A nanobody against a PKD domain-containing protein from a Thermoplasmata archaeon

This site asks a binder to satisfy the polar backbone of an exposed strand edge while also covering the mixed aliphatic, aromatic and polar side chains around it. The surface belongs to a PKD domain-containing protein from a Thermoplasmata archaeon, and the sequence shown may be just one domain.

Target: MKVKARDTWGAASIWSESLNVTITDNTPPEVPEISGPAEGKPGSQYLYNLLTTDGQGQNIYYFVDWGDNTTTGWLGPYVSGTMIHVTHSWSEKGTYTIKAKAKDTFDAESDWGTLQVVMPTEYKFSLNGFLEHLLGMFPHMFPILRHLMGY

Starting nanobody: QVQLVESGGGLVQTGDSLRLSCAASGRTISNLVMGWFRQAPGKERELVAAIMPSGSITYYADFAKGRFTISRDNAKNMLYLRMSSLKPEDTAVYYCAASEADVINDSPDYWDYWGQGTQVTVSS

Predicted starting complex, target first:
Amino acid sequence: MKVKARDTWGAASIWSESLNVTITDNTPPEVPEISGPAEGKPGSQYLYNLLTTDGQGQNIYYFVDWGDNTTTGWLGPYVSGTMIHVTHSWSEKGTYTIKAKAKDTFDAESDWGTLQVVMPTEYKFSLNGFLEHLLGMFPHMFPILRHLMGY
Amino acid sequence: QVQLVESGGGLVQTGDSLRLSCAASGRTISNLVMGWFRQAPGKERELVAAIMPSGSITYYADFAKGRFTISRDNAKNMLYLRMSSLKPEDTAVYYCAASEADVINDSPDYWDYWGQGTQVTVSS
């Protein structure tokens, strides 16, 4: 809403377009967008992007729950619409759901945005696993190897 | 309380490569988030690339991905930006910046220390 001045009847006829402080109920920021790697190695650090806006242009804060019983706490304040980039590592293999929410300076909180991240079982070749499989497939071969492995 | 001094800018042609350096003094950069910003004439300063203290995590703006490489040498207290496949739209003053924060923020207002800048001009 806007105040509109009229020059008839003096300033008293000036309409309240600009002085109508738009008493809009405060709304929380938009649900954060989360982007970044959906897969990784346990123990490695990864970078995740967070972005949200507030409909009233207020500064915002982010809260990130990493799905591994750790959180960032409230990060901020930041200008609405500015992307930030945060790092995290997961020490254990598994599937984690990153959850992020935002709040404004009046503590109105958004819903959670989410991103699923998989820290798969290590793809590295397991020499013992390979040798055990090989020995199982060829029961009469590799007698020296069988001895060394205690088969 | 860190002083940052950029070097390596200049006039180059489209398609050329250029390496920017940033020498830090007054304190080690080893615990700082480091970054490069650029400002073209009439535009706002924008984040080009950033690198976390360990050097293992980097961020690149979309225009920089695949063309620019940020790196740091904490032992020498240096930050670098290697730019390849340069285009006229890369013409800007490039700034070294540092932050004590533990996040990378696209807004220049959240960076604590700044160099004077070095001009990069890319001709057609």

Numbering runs sequentially along each chain, without an antibody scheme. All structures and outcomes here come from prediction, and none has been measured experimentally.

At the outset, binder CDR3 residues Ile104 and Asp106 hydrogen-bond, backbone to backbone, with target His85 and Met83. Further along CDR3, Tyr110 reaches the target loop around Tyr78. From CDR2, Met52, Ile57 and Tyr59 cover a patch formed by target Gln45, Leu47, His85 and Thr87. Each mutant is made from the incumbent, the best design so far, and compared with it.

1. I104Y makes a far poorer predicted binder. The binder's Ile104 lies against target His85 and pairs with its backbone, whereas the tyrosine mutant cannot be placed reliably. A large phenol ring may be hard to accommodate where the main chains come so close.

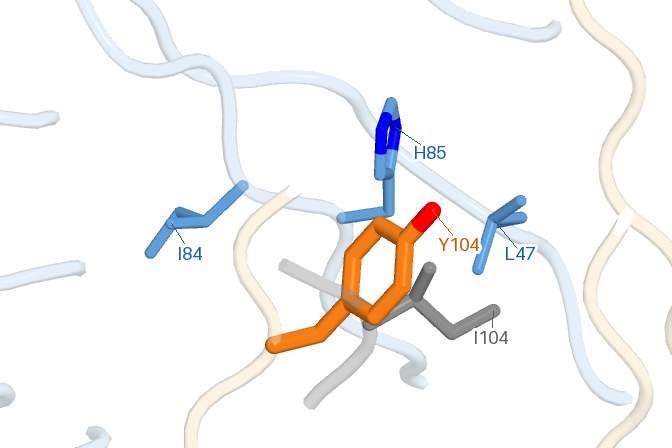
I104Y overlaid on the earlier pose near target Leu47, Ile84 and His85, with the old side chain gray, the new one orange and target residues blue. Only one of the repeated predictions is pictured each time, with dashes for its possible hydrogen bonds; the text counts only contacts that most of the models share.

2. I57V with Y110H leaves the modelled interface about level. In CDR2, Val57 retains contact with target Gln45 and Leu47 and adds Thr87. In CDR3, His110 keeps Tyr78 and the hydrogen bond to the Pro77 backbone but lets go of Val79. The mutations may be individually neutral or may offset each other; neither is kept.

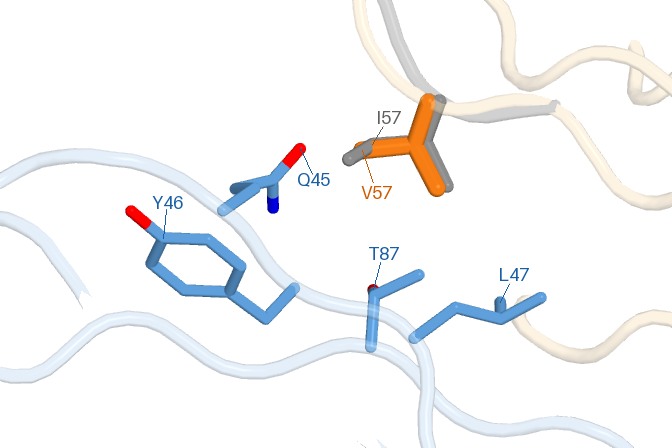
I57V with target Gln45, Tyr46, Leu47 and Thr87.

3. With I104V, the modelled interface deteriorates. Valine preserves both the backbone hydrogen bond and the packing with target His85, so the contacts do not explain the loss. Perhaps isoleucine's extra carbon covers the imidazole more fully.

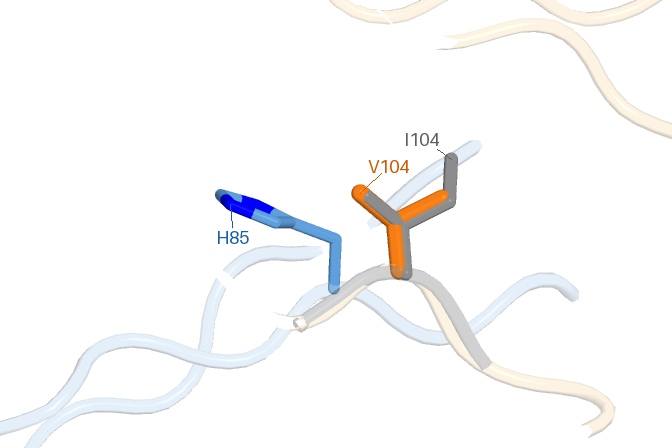
I104V beside target His85, with the old binder overlaid on the new pose.

4. D106L gives a much poorer predicted binder, with no dependable pose. Besides pairing with and resting against target Met83, the binder's Asp106 hydrogen-bonds to His85. Leucine is similar in size but has no side-chain acceptor, which suggests that this polar interaction matters.

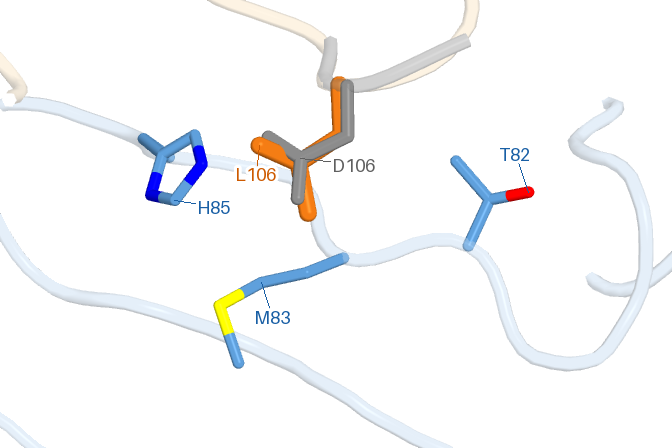
D106L overlaid on the earlier pose, with target Thr82, Met83 and His85.

5. Y110F makes no appreciable difference to predicted binding. Removing the hydroxyl costs the hydrogen bonds to the backbone of target Pro77 and Val79, while the ring lies against Pro77, Tyr78 and Val79. Those bonds seem dispensable, perhaps because water can replace them. The starting design remains the incumbent.

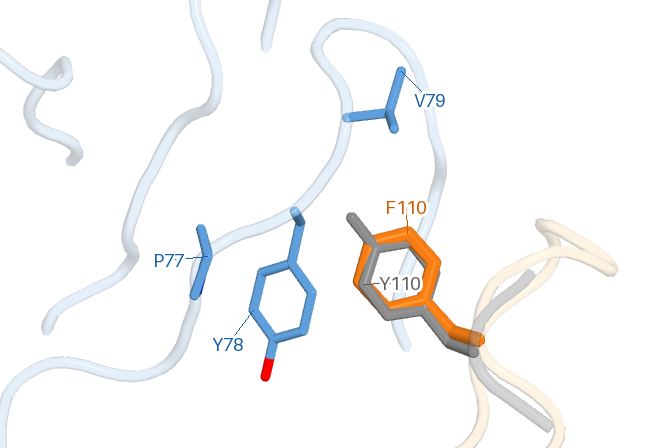
Y110F with target Pro77, Tyr78 and Val79.

6. On introducing S107H, the modelled interface improves. The CDR3 serine only grazes target Thr82, but histidine settles against both Thr82 and Val79. The larger side chain probably covers loop surface that serine leaves open. This mutant becomes the incumbent.

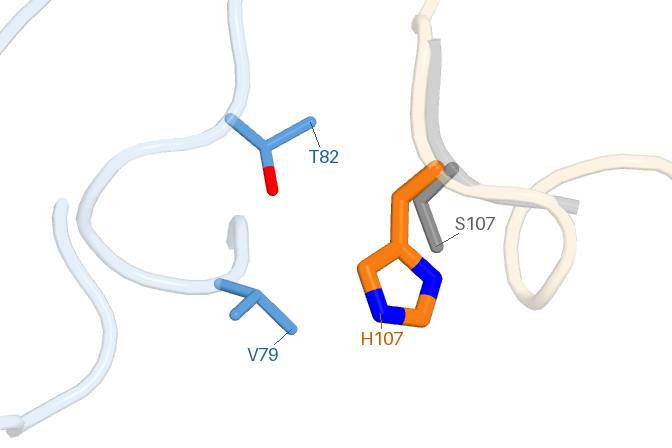
S107H with target Val79 and Thr82.

7. I29L and N105A together yield a far better predicted binder. Position 29, in CDR1, has no persistent target contact before or after. In CDR3, Asn105 rests on target Ile84, while Ala105 just brushes Tyr78, Thr82, Met83 and Ile84. Binder Tyr110 gains Thr82 but loses its Pro77 hydrogen bond, and both it and His107 stop packing against Val79. These shifts do not explain so large a gain. Removing a polar amide from a fairly nonpolar spot may help, but neither mutation is tested alone. Both are carried forward.

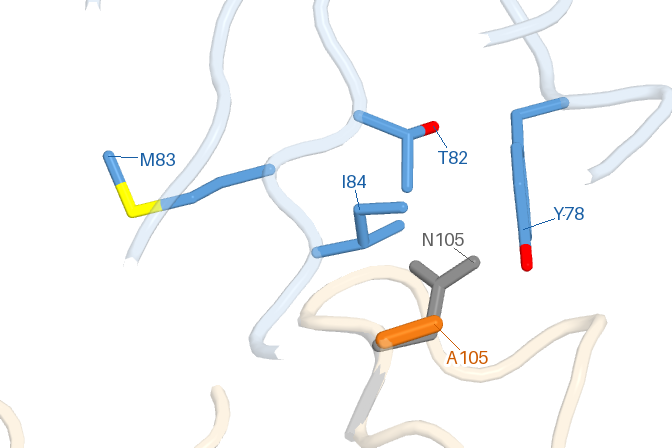
N105A with target Tyr78, Thr82, Met83 and Ile84.

8. Y110P produces a better predicted binder. Proline keeps contact with target Tyr78 while giving up tyrosine's contact with Thr82 and its hydrogen bond to the Val79 backbone. Elsewhere in CDR3, Val103 now reaches target Leu75, Ala105 sits firmly against Tyr78 and His107 regains Val79. A compact, rigid residue may let the whole loop seat more closely. The incumbent now carries Pro110.

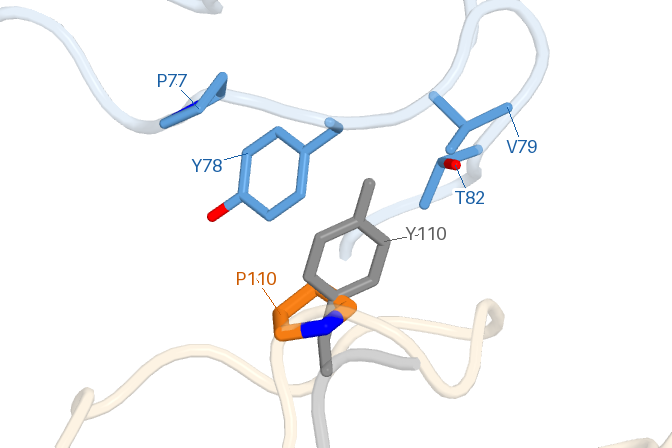
Y110P with target Pro77, Tyr78, Val79 and Thr82.

9. Under Y59Q plus D106W, the modelled interface deteriorates sharply. No trustworthy pose remains. Glutamine removes the CDR2 ring lying on target Leu47 and His85, and tryptophan puts a bulky indole in place of the aspartate that bonds to His85. The leucine result makes position 106 a suspect, but the blame cannot be divided.

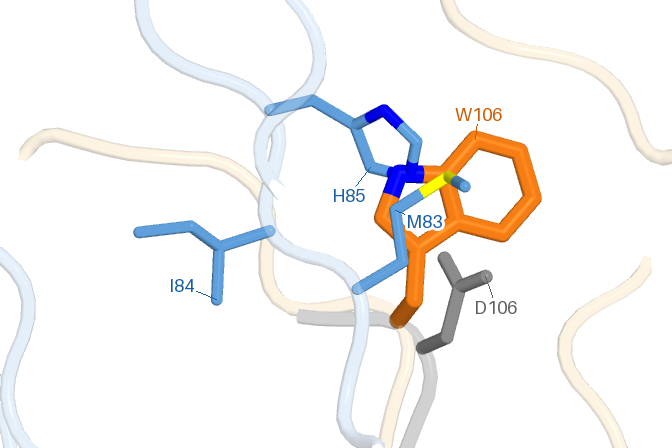
D106W overlaid on the earlier pose, with target Met83, Ile84 and His85.

10. Combining M52T and Y59T gives a far poorer predicted binder, whose placement is uncertain. In the incumbent, Met52 covers target Thr87, and Tyr59 covers Leu47 and His85. Short, branched threonines probably cannot span those distances, although either mutation might account for the loss.

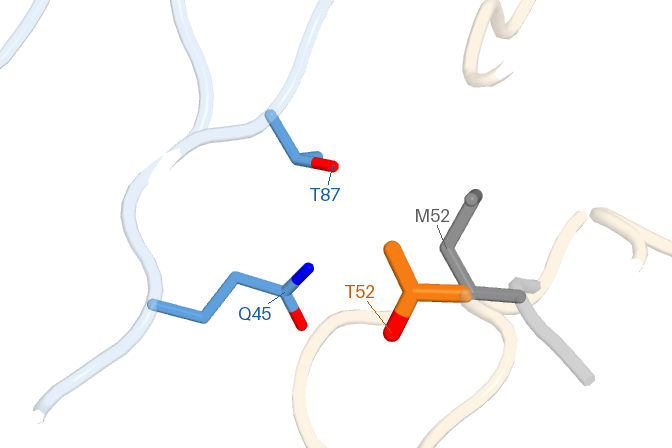
M52T with target Gln45 and Thr87.

11. When V103Y accompanies D106W, predicted binding falls steeply. The mutant has no convincing pose. The binder's Val103 nestles among target Leu75, Ile84 and Val86, where tyrosine could be too large. Because the His85 partner Asp106 is also gone, this says little about position 103 alone.

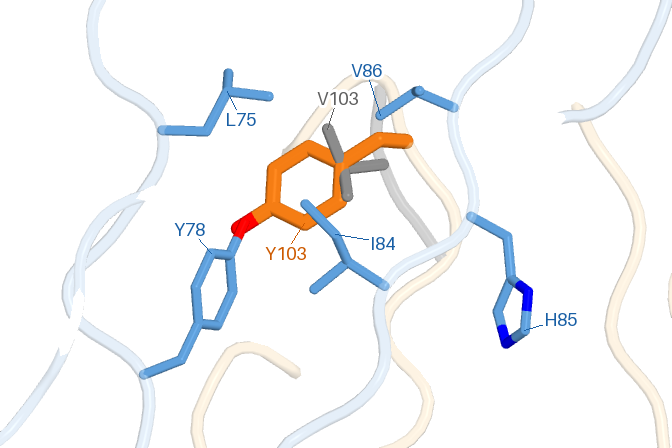
V103Y overlaid on the earlier pose, with target Leu75, Tyr78, Ile84, His85 and Val86.

12. I104Y, now in the current incumbent, again makes a far poorer predicted binder. Ile104's packing and backbone bond with target His85 give way to an unreliable pose. The mutations acquired since the first attempt evidently do not make tyrosine tolerable here.

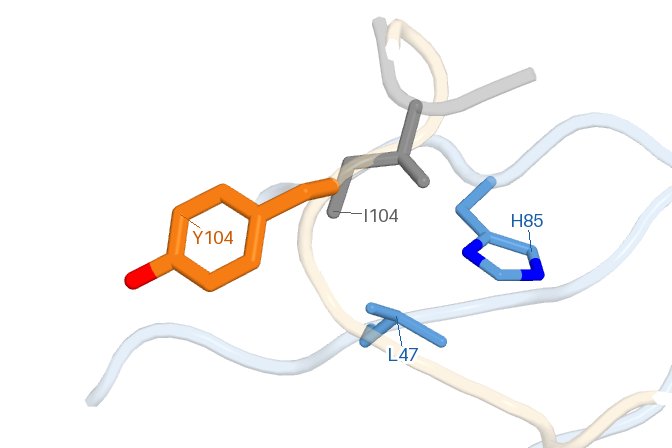
I104Y with target Leu47 and His85.

13. With D109P, the modelled interface deteriorates badly and the pose becomes uncertain. The binder's Asp109 makes only glancing contact with target Val79, so lost packing is an unlikely cause. Proline removes a backbone NH and restricts the chain just before Pro110, which may distort CDR3.

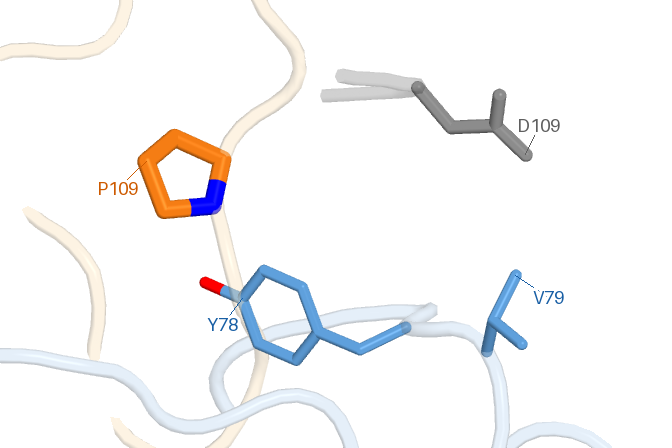
D109P overlaid on the earlier pose, with target Tyr78 and Val79.

14. Y59F leaves predicted binding essentially unchanged. Phenylalanine lies against target Leu47 and His85 just as the CDR2 tyrosine does, suggesting that the ring provides the contact and the hydroxyl adds little. The incumbent keeps Tyr59.

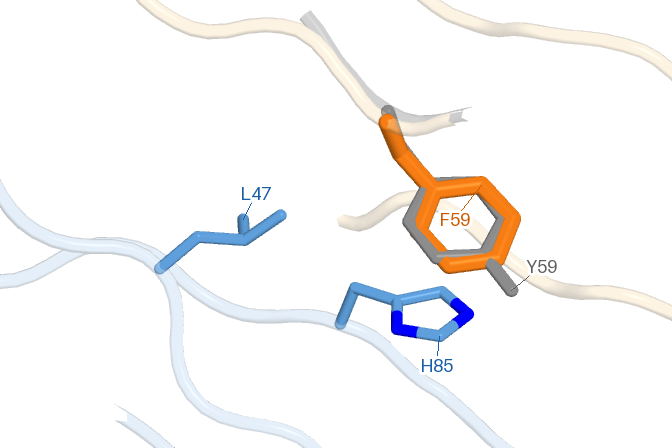
Y59F with target Leu47 and His85.

15. The pair I57E and I104F is a much poorer predicted binder. Glu57 keeps target Gln45 but loses Leu47, a poor partner for a carboxylate. Phe104 holds its packing and backbone bond with His85 and reaches Leu47, while binder Asp106 no longer nestles against Met83. The ring may disturb the strand pairing, in keeping with the tyrosine results, but the new charge could also be responsible.

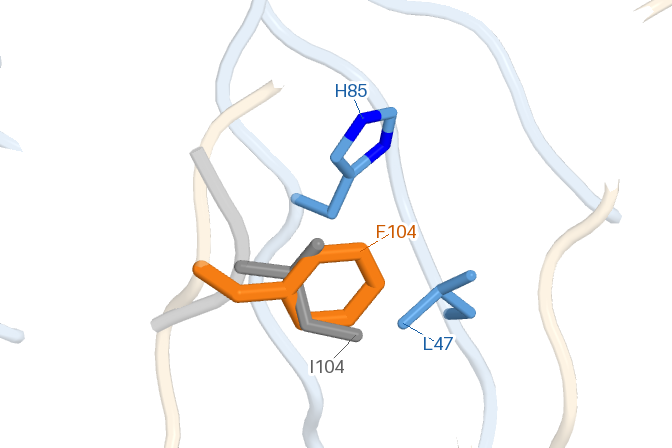
I104F with target Leu47 and His85.

16. After P110T, the modelled interface deteriorates. Threonine still touches target Tyr78, yet binder Val103 loses Leu75 and Ile84. Since a smaller side chain than tyrosine does not by itself reproduce the fit, proline probably helps by shaping the loop. Pro110 stays.

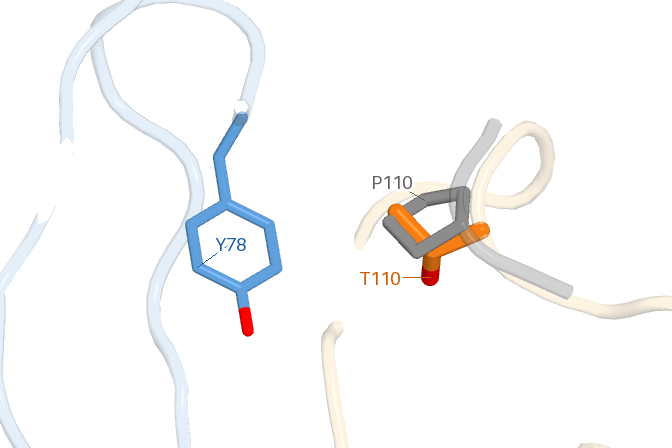
P110T with target Tyr78.

The best design overall is mutant 8, which carries I29L, N105A, S107H and Y110P. It has a confidently modelled interface and is a far better predicted binder than the starting nanobody.

Final nanobody: QVQLVESGGGLVQTGDSLRLSCAASGRTLSNLVMGWFRQAPGKERELVAAIMPSGSITYYADFAKGRFTISRDNAKNMLYLRMSSLKPEDTAVYYCAASEADVIADHPDPWDYWGQGTQVTVSS

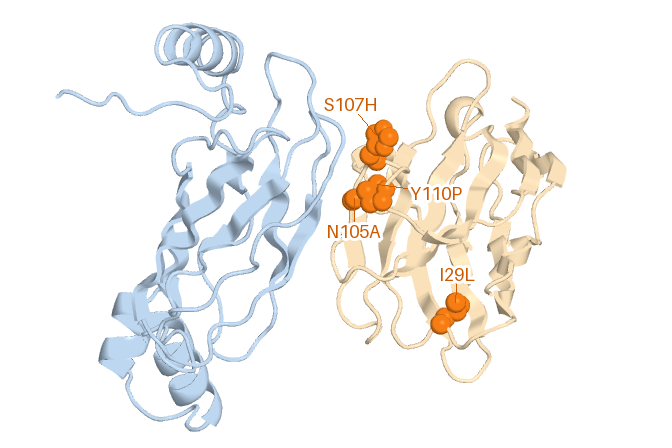
The whole final complex, with the target pale blue, the binder pale orange and side chains that differ from the start as orange spheres.

For this target, the predictions favor a CDR3 that pairs with the backbone of Met83 and His85 through binder positions 106 and 104. Aspartate at 106 supplies a hydrogen bond to His85, and isoleucine at 104 fares better than either smaller valine or bulkier tyrosine. Valine at 103 fits among target Leu75, Ile84 and Val86. Toward the target's Tyr78 loop, the favored residues are histidine at 107, proline at 110 and alanine at 105, the last supported only together with Leu29.

In CDR2, the predictions favor keeping nonpolar cover: methionine at 52 over target Thr87, an aliphatic residue at 57 beside Leu47, and tyrosine or phenylalanine at 59 over Leu47 and His85. They argue against aromatic rings at 104, hydrophobic replacements for Asp106 and proline at 109. Polar substitutions in CDR2 and tyrosine at 103 also look risky, though these appear only alongside other mutations.